Editing a nanobody against FlgN

The target is the flagellar protein FlgN from Spirochaetota.

Target sequence: MDPRTEFVMKLENNLRTGIEVLAELISSQKRMYQAVVARDWVAVQEESDLLRTFTENFQDYESRRKVLLSSYAASHPGLTANAVFYTVSCTFSGEDRDRLNALYRENRRLLVVSKSENDALNRYVVNAKHIVSGILETIVPARKNKIYTRKGAIAQTASECLVVNRSF

Starting nanobody, numbered sequentially along the chain: DVQLVESGGGLVQPGGSLRLSCAASGDTFSLLSMGWYRQAPGKQRELVATINSYGYTYYADSVKGRFTISRDNAKNTVYLQMNSLRPEDTAVYYCNARLLLGGGDTPDYWGQGTLVTVSS

All structures and binding effects here come from computer prediction, not laboratory measurement.

The first round pairs S33R in the binder's CDR1 with Y58D in CDR2. S33 grazes the target's E20 and E24, while Y58 rests on its I19, L103 and E106. Predicted binding is sharply reduced, and no reliable pose emerges. Aspartate may suit that partly greasy, partly acidic patch poorly, though the bulky arginine could also be responsible.

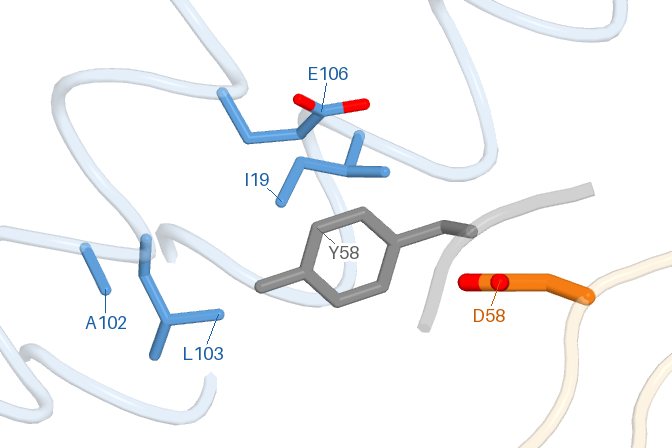
Y58D beside the target's I19, L103 and E106, with the old side chain gray, the new one orange and target residues blue. Only one of the repeated predictions is pictured each time, with dashes for its possible hydrogen bonds; some don't hold up in repeat predictions, and the text doesn't count them.

Round two tries S53E in CDR2, where serine hydrogen-bonds to the target's E24. The variant scores far below the starting design and cannot be placed with confidence. Repulsion between neighboring glutamates is the likely cause.

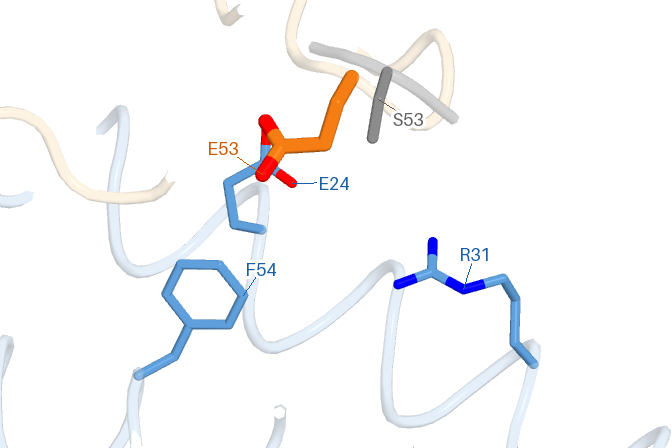
S53E laid onto the earlier pose, near the target's E24, R31 and F54.

Round three makes L101T and D108Q in CDR3. L101 lies against the target's F54, and D108 forms a salt bridge with its R16. Predicted binding is essentially unchanged, so neither edit is kept. The replacements only brush the target's N57 and N13, respectively, suggesting that both original contacts are dispensable.

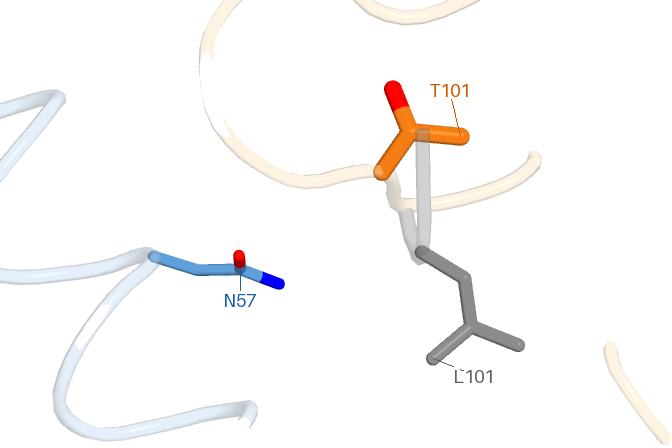
L101T near the target's N57, with the old binder laid onto the new pose.

Round four combines N52R in CDR2 with D108W. N52 sits against the target's A23 and E24, hydrogen-bonding to S27 and the A23 backbone, while D108 pairs with R16. The modelled interface deteriorates badly, leaving no trustworthy pose. Either large replacement might crowd the interface.

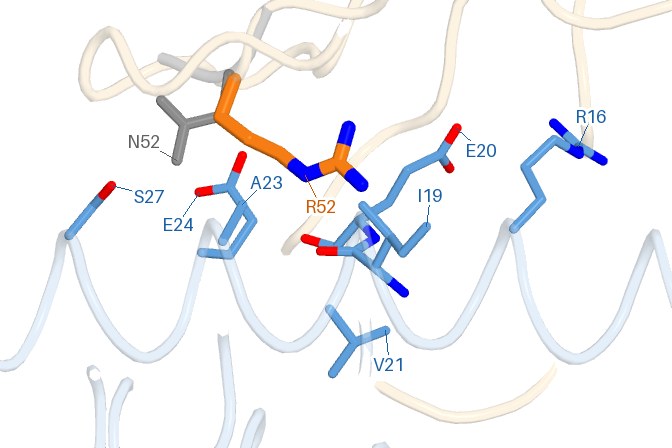
N52R laid onto the earlier pose, among target residues including A23, E24 and S27.

Next come L101W and G104I in CDR3. L101 contacts the target's F54, and the backbone of G104 hydrogen-bonds to its Y61. The pair is predicted to be deleterious. Tryptophan now meets the target's L50, while isoleucine leans on D60 and R64 without the Y61 bond. Added bulk at either position may shift the loop unfavorably.

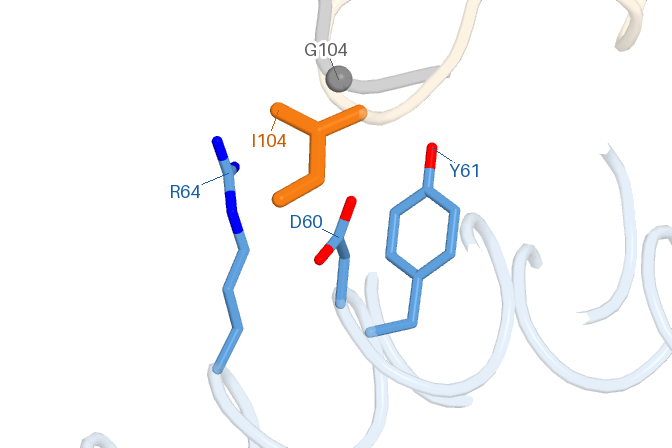
G104I beside the target's D60, Y61 and R64.

Round six tests Y54F in CDR2 with D108G. Y54 lies along the target's S27 and R31, and D108 pairs with R16. Predicted binding drops steeply, with no dependable pose. Since round three tolerated losing the salt bridge, the missing tyrosine hydroxyl or glycine's flexibility is a likelier cause.

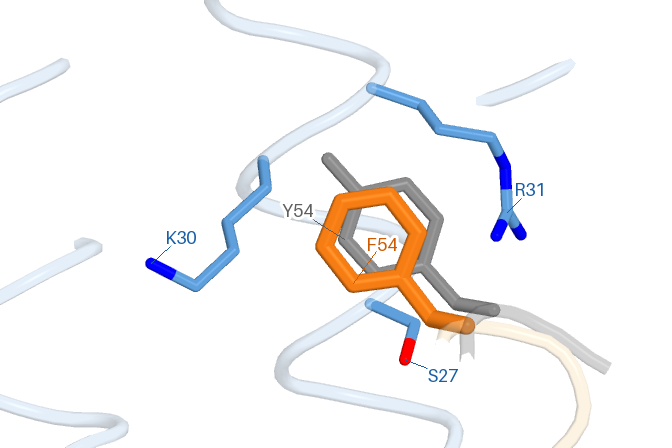
Y54F near the target's S27, K30 and R31.

Round seven makes S53R, replacing the serine that hydrogen-bonds to the target's E24. Predicted binding is improved, and this becomes the best design so far. Arginine presses against E24 and forms a salt bridge with it. The binder's N52 loses its hydrogen bonds, but S33 gains one to the target's E20 and Y54 gains one to R31. Together with S53E, this suggests that charge complementarity matters here.

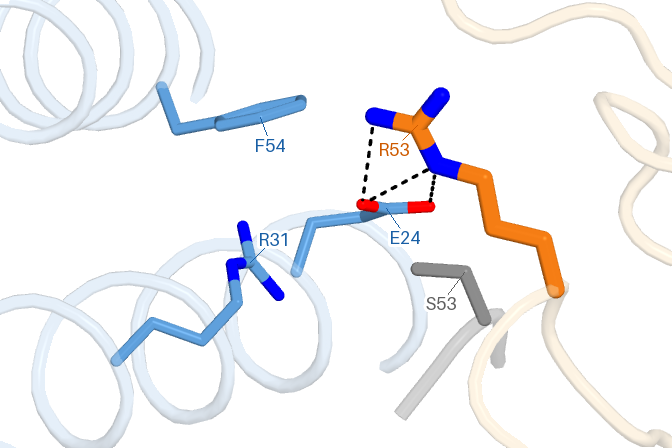
S53R with the target's E24, R31 and F54.

Round eight adds G102R and P107E in CDR3. G102 skims the target's N57, and P107 has no lasting contact. The variant scores above the best design so far, and both edits carry forward. Neither new side chain gains a real contact, so the effect may be indirect, through loop shape. The backbone of the binder's G103 now bonds to the target's R64, while G104 loses its bond to Y61.

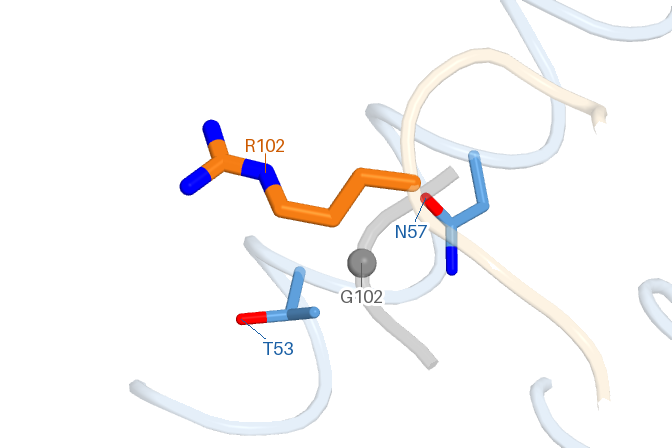
G102R near the target's T53 and N57.

Round nine introduces L99R and G104A in CDR3. L99 makes no consistent target contact, and G104 now lightly touches T17, D60, Y61 and R64. The modelled interface improves, making this the best design so far. The new arginine still has no steady partner, but alanine nestles against the target's D60 and Y61. The backbones of binder residues 101, 103 and 104 gain hydrogen bonds to the target's N57. A small side chain may settle the loop where isoleucine did not, though neither was tested alone.

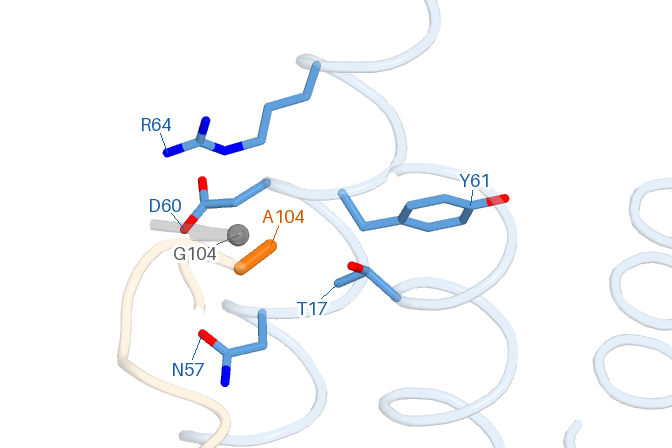
G104A among the target's T17, N57, D60, Y61 and R64.

Round ten makes the reversions R102G and E107P. R102 only grazes the target's E56 and N57, and E107 has no stable partner. Predicted binding is greatly reduced. Neither restored residue holds the target, and the binder's L101 and G103 lose their backbone bonds to N57. This supports the idea that one or both positions shape the loop.

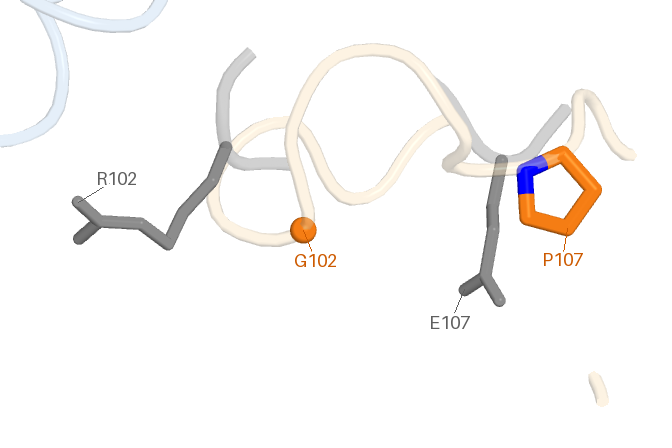
R102G and E107P, with the old binder laid onto the new pose and no target residue close enough to draw.

Round eleven pairs R53S with R98K in CDR3. R53 forms a salt bridge with the target's E24. R98 forms one with E20, hydrogen-bonds to N13 and T17, and lies against R16 despite their like charges. The variant scores far below the best design so far and is dropped. Serine keeps a hydrogen bond to E24, but lysine hardly reaches N13, T17 or E20. Both losses plausibly contribute.

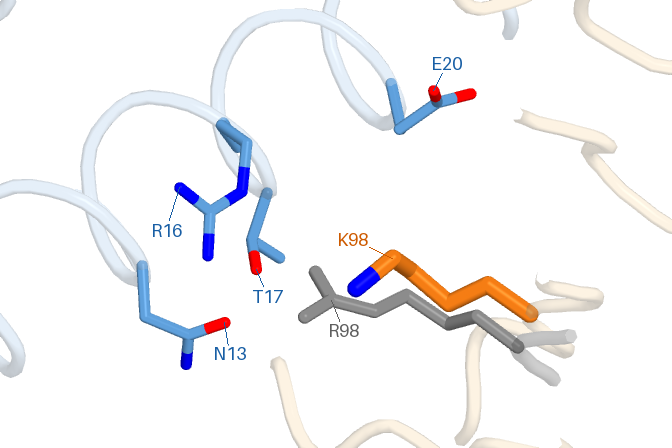
R98K among the target's N13, R16, T17 and E20.

Round twelve tries M34K in CDR1 and G103Y in CDR3. M34 brushes the target's R16, and the G103 backbone bonds to its N57 and R64. The pair is predicted to be neutral and is not kept. Lysine stays marginal, and tyrosine preserves the backbone bonds, probably because these do not rely on the side chain.

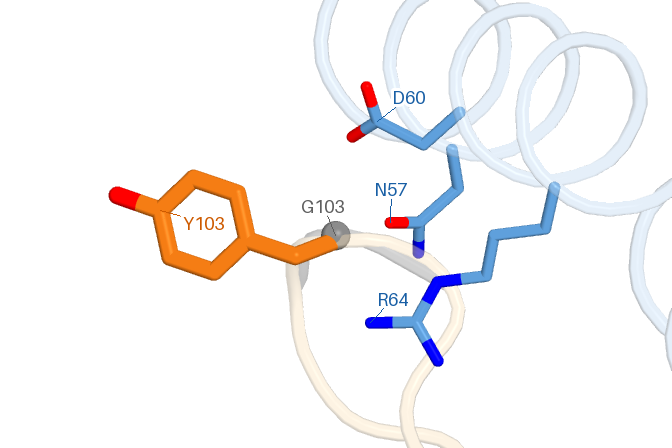
G103Y beside the target's N57, D60 and R64.

Round thirteen makes N96F and L100G in CDR3. N96 hydrogen-bonds to the target's R16, and L100 covers its V21. The modelled interface deteriorates markedly. Phenylalanine merely skims the target's E20, and glycine has no steady contact. Losing the hydrogen bond, the hydrophobic packing or both could explain the drop.

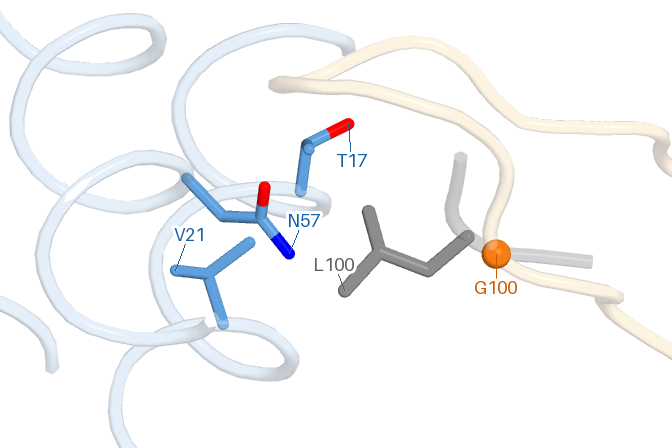
L100G near the target's T17, V21 and N57.

Round fourteen combines Y58V and L101N. Y58 rests on the target's I19, L103 and E106, and the L101 backbone bonds to N57. Predicted binding is about the same, so the best design so far stands. Valine meets the target's I19, E106 and L110, while asparagine only brushes N57. A smaller nonpolar residue apparently suffices at 58, perhaps helped by the binder's L47, which now reaches L103.

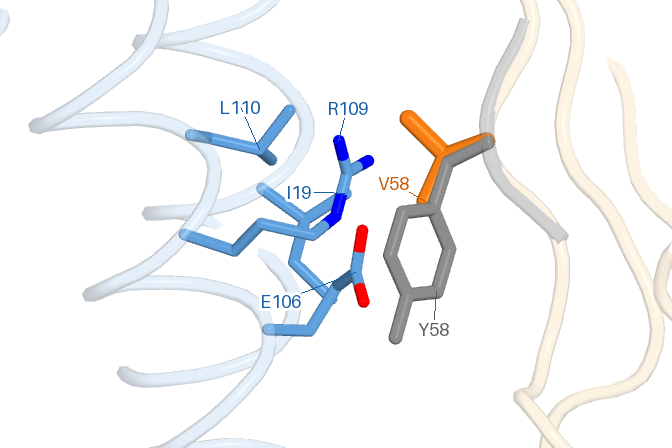
Y58V near the target's I19, E106 and L110, with the old binder laid onto the new pose.

Round fifteen pairs R98K with R102G. R98 bonds to the target's N13, T17 and E20, while R102 skims E56 and N57. The combination is predicted to be strongly deleterious. Lysine lies against R16 and E20 without arginine's hydrogen bonds or salt bridge. Glycine grazes N57, and the binder's G103 loses its bond to R64. Each edit has appeared in another poorly scoring pair, so their effects remain unseparated.

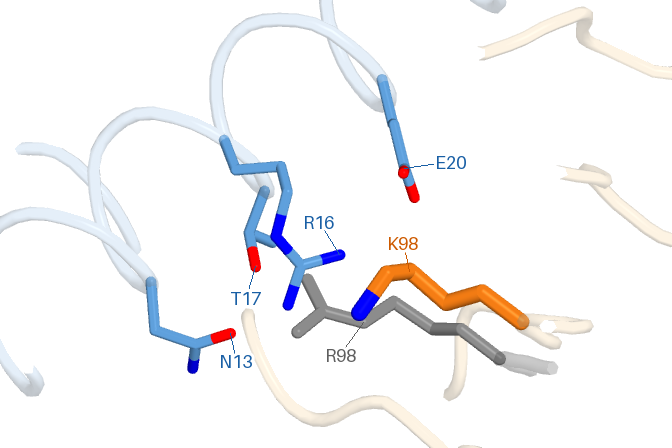
R98K beside the target's N13, R16, T17 and E20.

The best design overall comes from round nine and carries S53R, L99R, G102R, G104A and P107E. Its predicted binding is far better than at the start, with a confidently modelled interface.

Final sequence: DVQLVESGGGLVQPGGSLRLSCAASGDTFSLLSMGWYRQAPGKQRELVATINRYGYTYYADSVKGRFTISRDNAKNTVYLQMNSLRPEDTAVYYCNARRLLRGADTEDYWGQGTLVTVSS

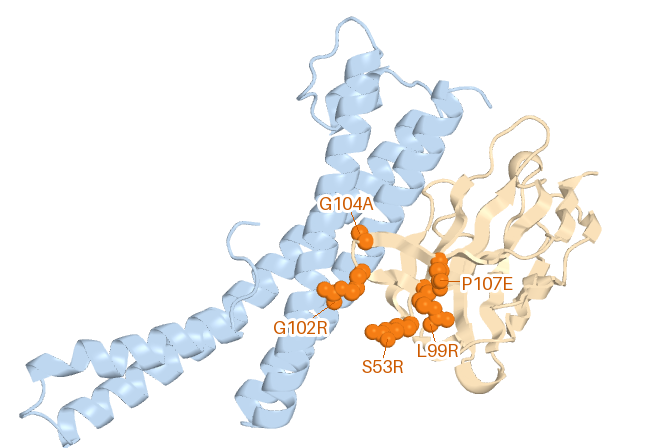
The final complex, with the target pale blue, the binder pale orange and the changed side chains as orange spheres.

The predictions favor a binder that answers FlgN's E24 with arginine at 53, the only gain traced to a single edit. They also appear to favor arginine at 98 for the target's N13, T17 and E20, and a polar residue at 96 for R16. Nonpolar side chains at 58 and 100 cover the target's I19 and V21, while tyrosines at 54 and 56 bond to R31 and E106. In the framework, the binder's K43, E46 and D61 pair with the target's E95, R99 and R105.

CDR3 seems to do best with its backbone against the target's N57 and R64, a small residue at 104, and R102 and E107 retained. Positions 101 and 103 look more forgiving. The clearest thing to avoid is negative charge at 53. On the weaker evidence of paired edits, the predictions also disfavor aspartate at 58, lysine at 98, glycine at 100, loss of the hydroxyl at 54, and bulk at 52 or 104.